Biochemist: The target is a polyketide cyclase / dehydrase and lipid transport protein from Chloracidobacterium.

Target sequence: MNIVDVLEGQITIRARPETIFPYLVEPMLLPLWSPTEARVARVGRKKHGVGARLRVEFVAHGLDPVEYEIICQEATRLVSRFTGTMSGEDIWTLTPDDRRTKVHNRMVFHQPEDFLTLVGWKTVGRMIAERDVRNKMPLLKRAVEEQWRPAGA

Starting minibinder: SKIIKMFEILGKALEEFLEVLGIKSEEAKELVEKVKDGAYSPESKKIVEEMIKFIQEETAKIESPELLEKAEKVLEQLYKDLLKLQKQ

Modelled complex:
Amino acid sequence: MNIVDVLEGQITIRARPETIFPYLVEPMLLPLWSPTEARVARVGRKKHGVGARLRVEFVAHGLDPVEYEIICQEATRLVSRFTGTMSGEDIWTLTPDDRRTKVHNRMVFHQPEDFLTLVGWKTVGRMIAERDVRNKMPLLKRAVEEQWRPAGA
Amino acid sequence: SKIIKMFEILGKALEEFLEVLGIKSEEAKELVEKVKDGAYSPESKKIVEEMIKFIQEETAKIESPELLEKAEKVLEQLYKDLLKLQKQ
């Protein structure tokens, strides 16, 4: 599988990995730190761990949903495969240091086979994704450190 | 044809990008014309790559948050238009 781009973000959060991890996997917590307004729902029967799938739908018109499937979940590492307009792997690594955790995200984008999709990615899509990867990190930090949680599902 | 429509979308977006940023150079105007005619060029892929490079370079020069937001909105609309075309 050819890789067209890799985008990365990192931040230090004043929390332990077990406090941060739910924000990466729970449908009710994911929208709290999404730079682009989104609704997130579980898909299928698997609710937790490897094989669990999430569907992310953006409120903005014209953006396709993205589906994530967890393919690796350990105490300090989460890898999901995503599919949508672009496909690839979403990799989270949590490195604890005393009462803080270094949170690293690496998004690997596979080269699309469709030429029009590749043009869209190279002209604009990559720039939007890079902005989102950069902006989501302080949003995640804020959500976790303020311990804000929405009511209900 | 999707290719013809793609270059129409690209050309319009490039014009708007230039307008928002106030870019009036002859080089930029020539690029707009190349893109608008790109579907009929044997160098159509190279024309797309030239546009990509131009957008990336000019966006990287933007220091004003207000200009950057305006440029980003033009580019977001371009992306939506291309995705809509891809689904047809």

Structural biologist: All structures and binding outcomes here are computed, not measured.

Biochemist: With that minibinder as the template, is the E49->R/L82->S mutant a stronger or weaker binder?

Structural biologist: Weaker, by prediction. The binder's E49, on helix 3, has no stable target contact, while L82, on helix 4, rests against target V119. The mutant cannot be placed reliably. Losing leucine's hydrophobic contact is a plausible cause, but the substitutions are not separated.

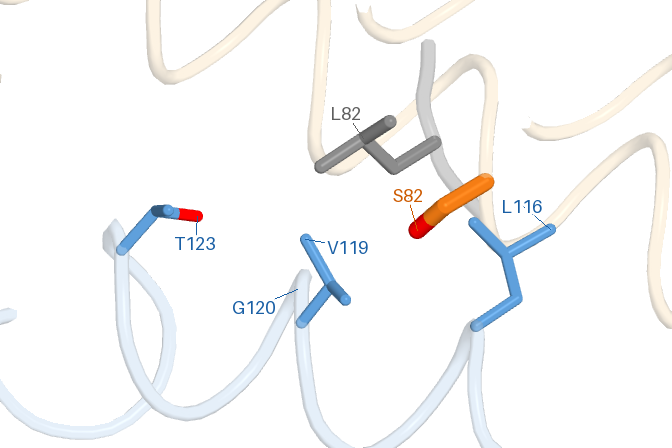
L82->S near target L116, V119, G120 and T123, with the old side chain gray, the new one orange and target residues blue. Throughout, dashed lines are the polar contacts of just the one model drawn; the discussion ignores those that don't recur across predictions.

Biochemist: How does Q86->K compare with the template in affinity?

Structural biologist: It is predicted to match it closely. On helix 4, glutamine touches target L116. Lysine keeps that contact, reaches target D114 and hydrogen-bonds to T117, yet these additions bring no clear benefit, so the template stays.

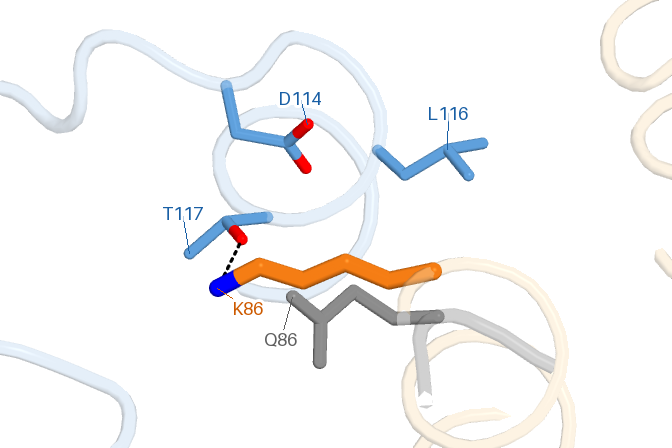
Q86->K beside target D114, L116 and T117.

Biochemist: What does Q56->T/L83->Q do to recognition of the target?

Structural biologist: Predicted recognition is essentially the same. On helix 3, threonine loses glutamine's faint contact with target K122. On helix 4, leucine grazes target T85, and glutamine grazes L63 and D64 as well. These contacts are all marginal, and neither substitution is kept.

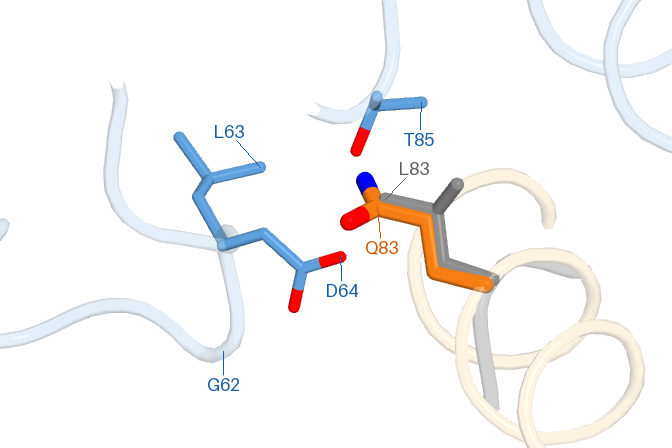
L83->Q near target G62, L63, D64 and T85.

Biochemist: Does K45->W make a stronger or weaker binder?

Structural biologist: Neither, it is modelled as about on par. This helix 3 lysine only brushes target F115, whereas tryptophan lies against F115, L118 and V119, and binder K2 gains contact with target L116. Covering more hydrophobic surface does not necessarily help, and K45 stays.

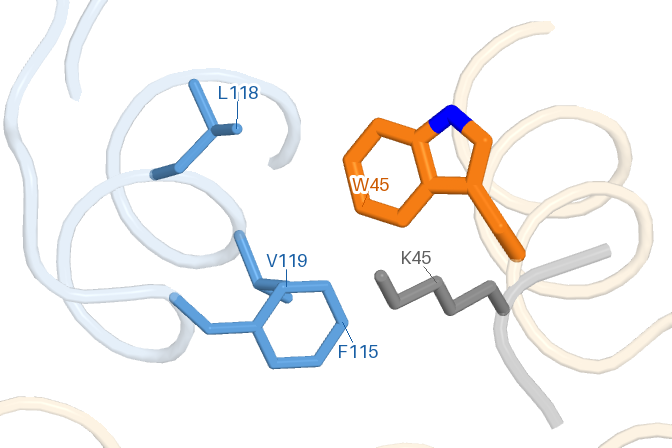
K45->W beside target F115, L118 and V119.

Biochemist: How does the affinity of E72->D compare?

Structural biologist: Its computed affinity is close to the template's. Both acids form a salt bridge from helix 4 to target R131, so the pairing apparently tolerates a shorter side chain. The template keeps E72.

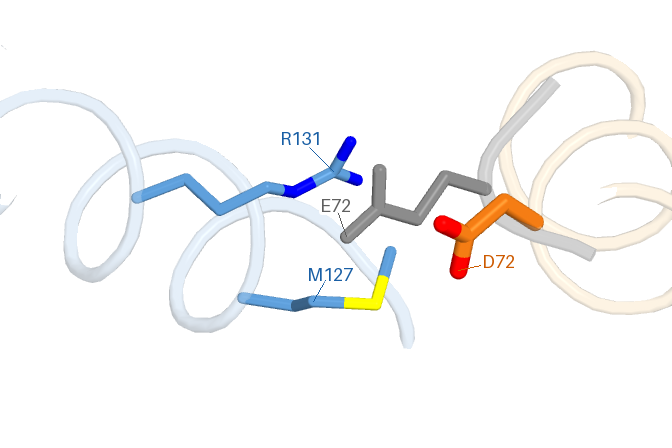
E72->D near target M127 and R131.

Biochemist: How does Y79->W/Q86->K affect recognition?

Structural biologist: Predicted recognition improves, and this mutant becomes the template. On helix 4, tyrosine lies over target G120, V124 and G125; tryptophan also reaches T85 and I128. Binder position 86 trades target L116 for D114 and a hydrogen bond to T117, while binder E72 gains target M127.

Since Q86->K alone is neutral, tryptophan probably drives the gain, though the two may cooperate. Glycines lack side chains, leaving a shallow surface on the target helix that could suit a broad ring.

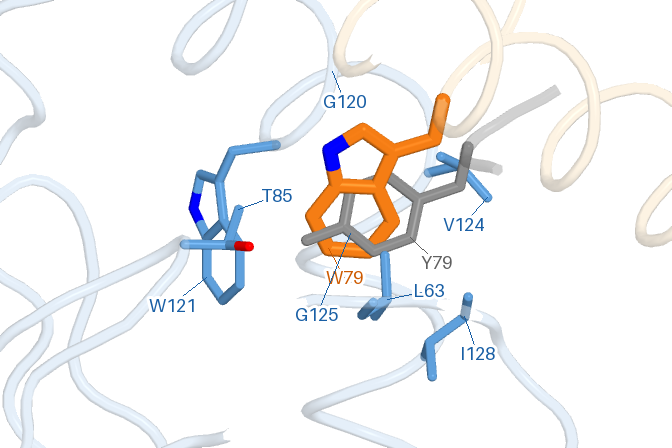
Y79->W among target T85, G120, V124, G125 and I128.

Biochemist: Is L75->R stronger or weaker than this template?

Structural biologist: It is predicted to be weaker, so L75 stays. Both side chains reach target V124 from helix 4. Among other shifts, binder Q56 loses a hydrogen bond to the backbone of target K122, and binder V48 leaves target F115. A charge beside hydrophobic V124 may be costly and unsettle the fit.

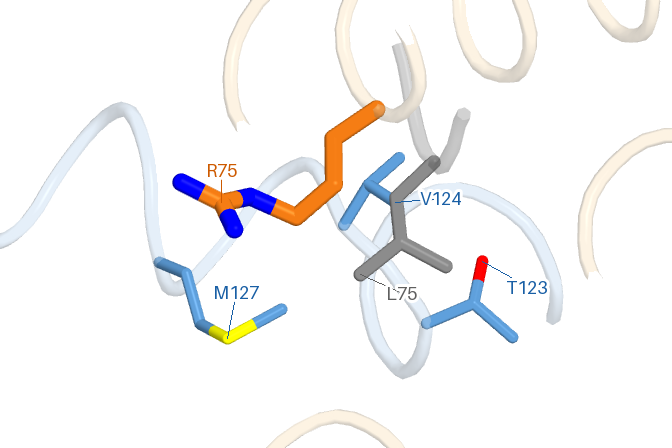
L75->R beside target T123, V124 and M127.

Biochemist: Where does M6->F stand in affinity?

Structural biologist: It far outperforms the template in the predictions and replaces it. Both residues meet target F115 and L116 from helix 1, while target V119 switches from binder V48 to I52. These contacts hardly explain so large a gain. Perhaps a rigid aromatic ring fits this hydrophobic patch better than flexible methionine.

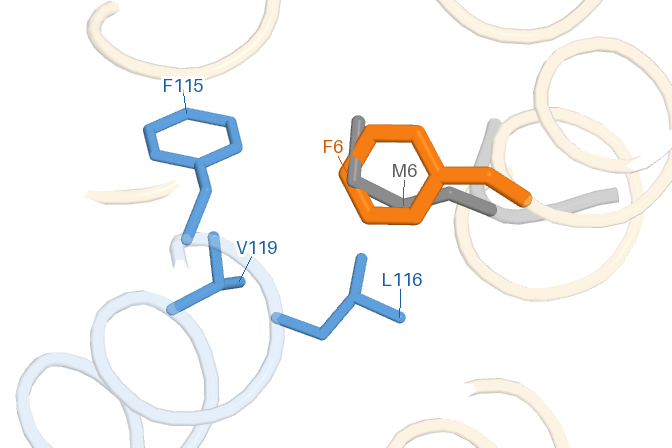
M6->F near target F115, L116 and V119.

Biochemist: What is the effect of L68->K/K84->E on recognition?

Structural biologist: Modelled recognition suffers greatly, and neither is kept. Both sit on helix 4. L68 skims target M127, which lysine does not, and position 84 has no persistent contact either way. Binder F6 and V48 gain target V119, but V48 loses target F115 and binder I55 loses target T123. The direct contacts explain little; altered packing or charge within the binder might contribute.

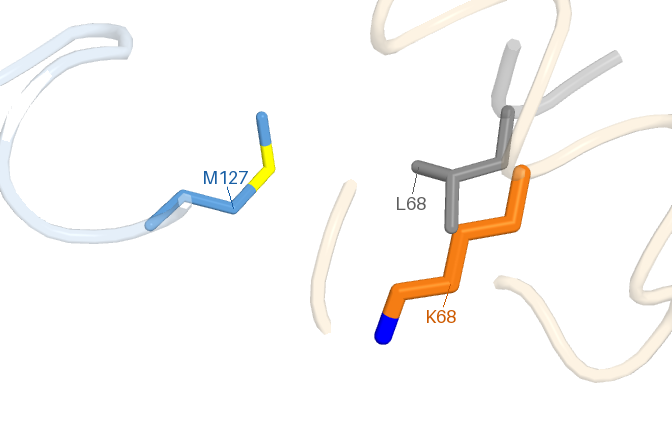
L68->K near target M127.

Biochemist: Does M51->F bind more strongly or more weakly?

Structural biologist: Neither, it is expected to be about level. This helix 3 methionine has no lasting target contact, while phenylalanine reaches target T123. That extra touch seems to add little, so M51 remains.

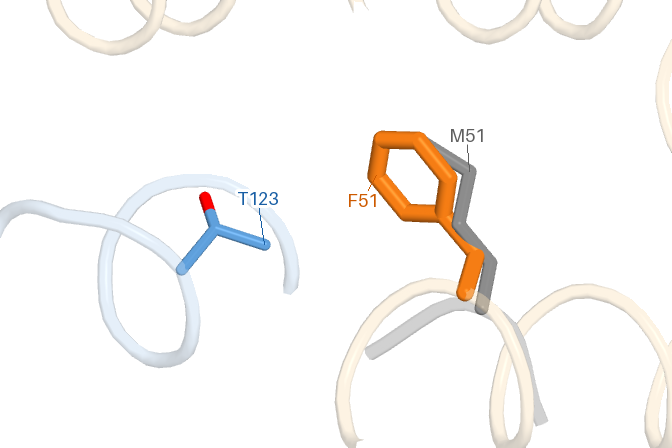
M51->F beside target T123.

Biochemist: How does I52->L/K80->N compare in affinity?

Structural biologist: It is predicted to fall far short and is dropped. In the template, I52 on helix 3 sits against target V119 and K122, while K80 on helix 4 lightly touches target H61 and G62. The mutant has no dependable modelled position. Leucine's different branching may spoil the fit, but losing the lysine could also matter.

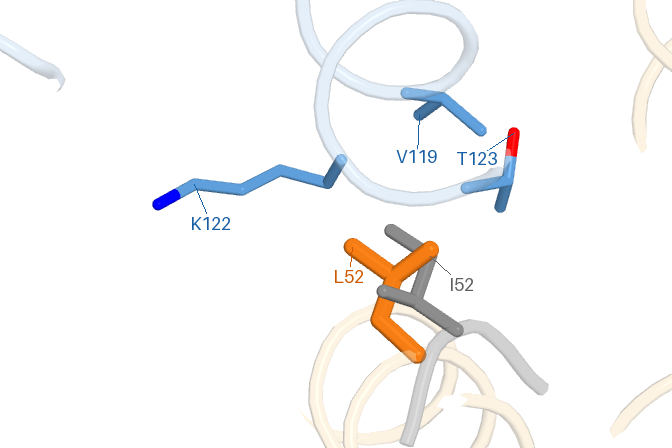
I52->L near target V119, K122 and T123.

Biochemist: What happens to recognition with Q56->D/K86->L?

Structural biologist: It suffers severely in the prediction, so the template stands. Binder Q56 hydrogen-bonds to the backbone of target K122, and binder K86 touches target D114 and hydrogen-bonds to T117. Neither new side chain normally donates a hydrogen bond, which suggests a cause. However, the mutant's placement is uncertain, and either substitution could be responsible.

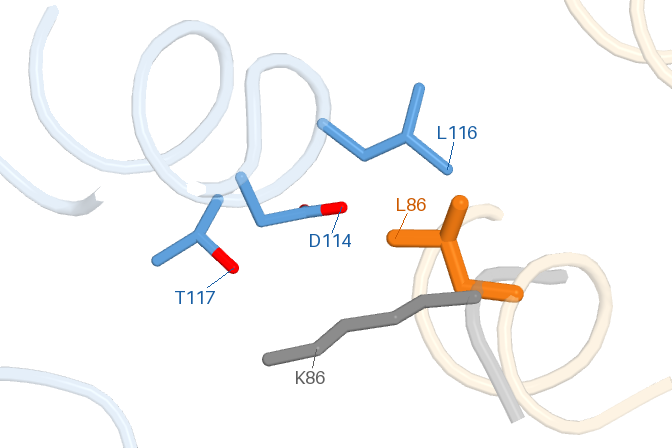
K86->L near target D114, L116 and T117, with the mutant superimposed on the template's pose.

Biochemist: Is E76->L a stronger or weaker binder?

Structural biologist: Stronger, by prediction, and it becomes the template. On helix 4, glutamate touches target I128, whereas leucine settles against H61 and L63 in a target loop. Binder W79 also gains a hydrogen bond to the backbone of target T117, and binder L83 now contacts that threonine. A nonpolar side chain probably suits this loop and may help seat the helix.

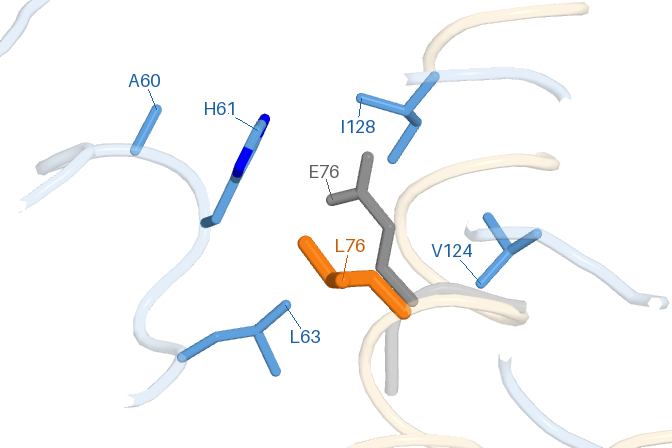
E76->L among target H61, L63 and I128.

Biochemist: How does L10->F/L76->V measure up in affinity?

Structural biologist: Its predicted affinity falls short of the template's, so both leucines stay. On helix 1, phenylalanine makes fuller contact with target V119 than L10 does. Valine at 76 keeps target H61 but loses L63. It may be too short, although crowding by the phenylalanine cannot be excluded.

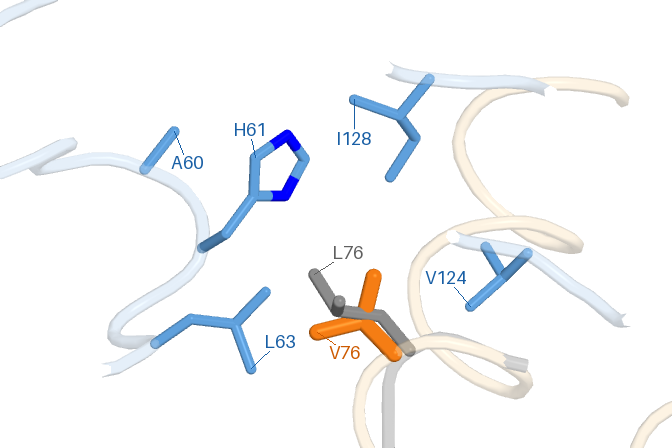
L76->V among target H61, L63 and I128.

Biochemist: How does L76->R change recognition?

Structural biologist: Computed recognition suffers, and L76 stays. Arginine hydrogen-bonds to target H61 and touches I128, but gives up L63 and brings a positive charge near target R131. Binder W79 also loses its bond to the backbone of target T117. Repulsion and poorer packing against the loop plausibly outweigh the new contacts.

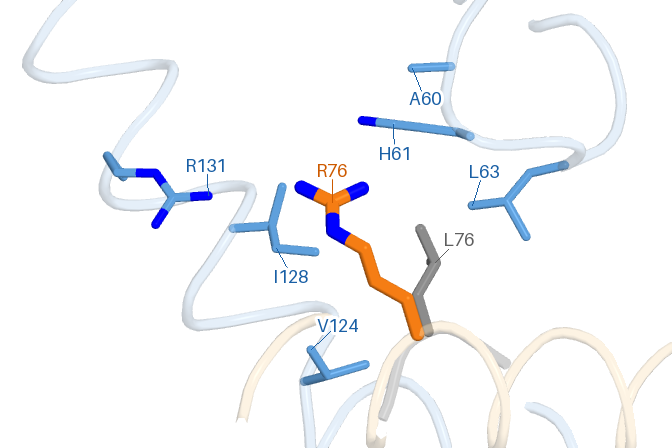
L76->R among target H61, L63, I128 and R131.

Biochemist: Which design is best overall?

Structural biologist: The one carrying M6->F/E76->L/Y79->W/Q86->K. It is predicted to bind far better than the starting minibinder, with a confidently modelled interface.

Its sequence: SKIIKFFEILGKALEEFLEVLGIKSEEAKELVEKVKDGAYSPESKKIVEEMIKFIQEETAKIESPELLEKAEKVLLQLWKDLLKLKKQ

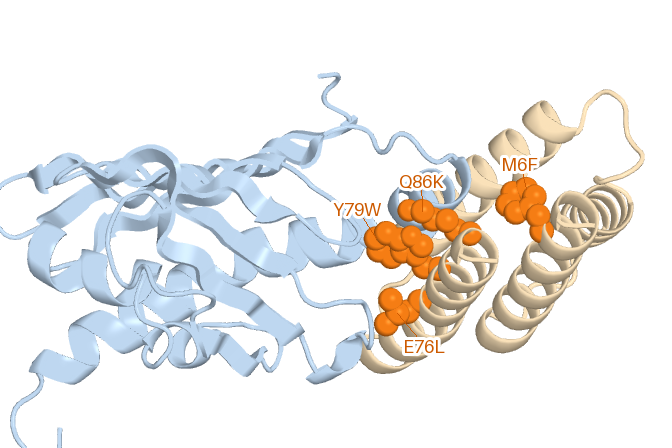
The whole complex, with the target pale blue, the binder pale orange and side chains that differ from the start as orange spheres.

Biochemist: What does this target want from a binder?

Structural biologist: The predictions favor well-fitted hydrophobic side chains along the target's helical stretch from F115 to I128 and the adjacent loop. That means phenylalanine at binder position 6 against target F115 and L116, leucine at 76 against target H61 and L63, and probably tryptophan at 79 over target G120, V124 and G125. Binder L75 adds nonpolar contact with target V124. Binder I52 and L82 both meet target V119, though the evidence for their importance comes from paired substitutions.

Polar contacts border this core in the best model. Binder Q56, K80 and K86 hydrogen-bond to target K122, H61 and T117 respectively, the first two through the target backbone. An acid at binder position 72 pairs with target R131, and binder K87 pairs with target D64.

The predictions disfavor arginine at binder position 75 and either glutamate or arginine at 76. Paired substitutions also suggest caution in removing the hydrogen-bond donors, or in changing binder L68 and K84 together despite their scant target contact. Extra aromatic bulk at 45 or 51 brings no predicted benefit, so fit within the hydrophobic core appears to matter more than simply touching more of the target.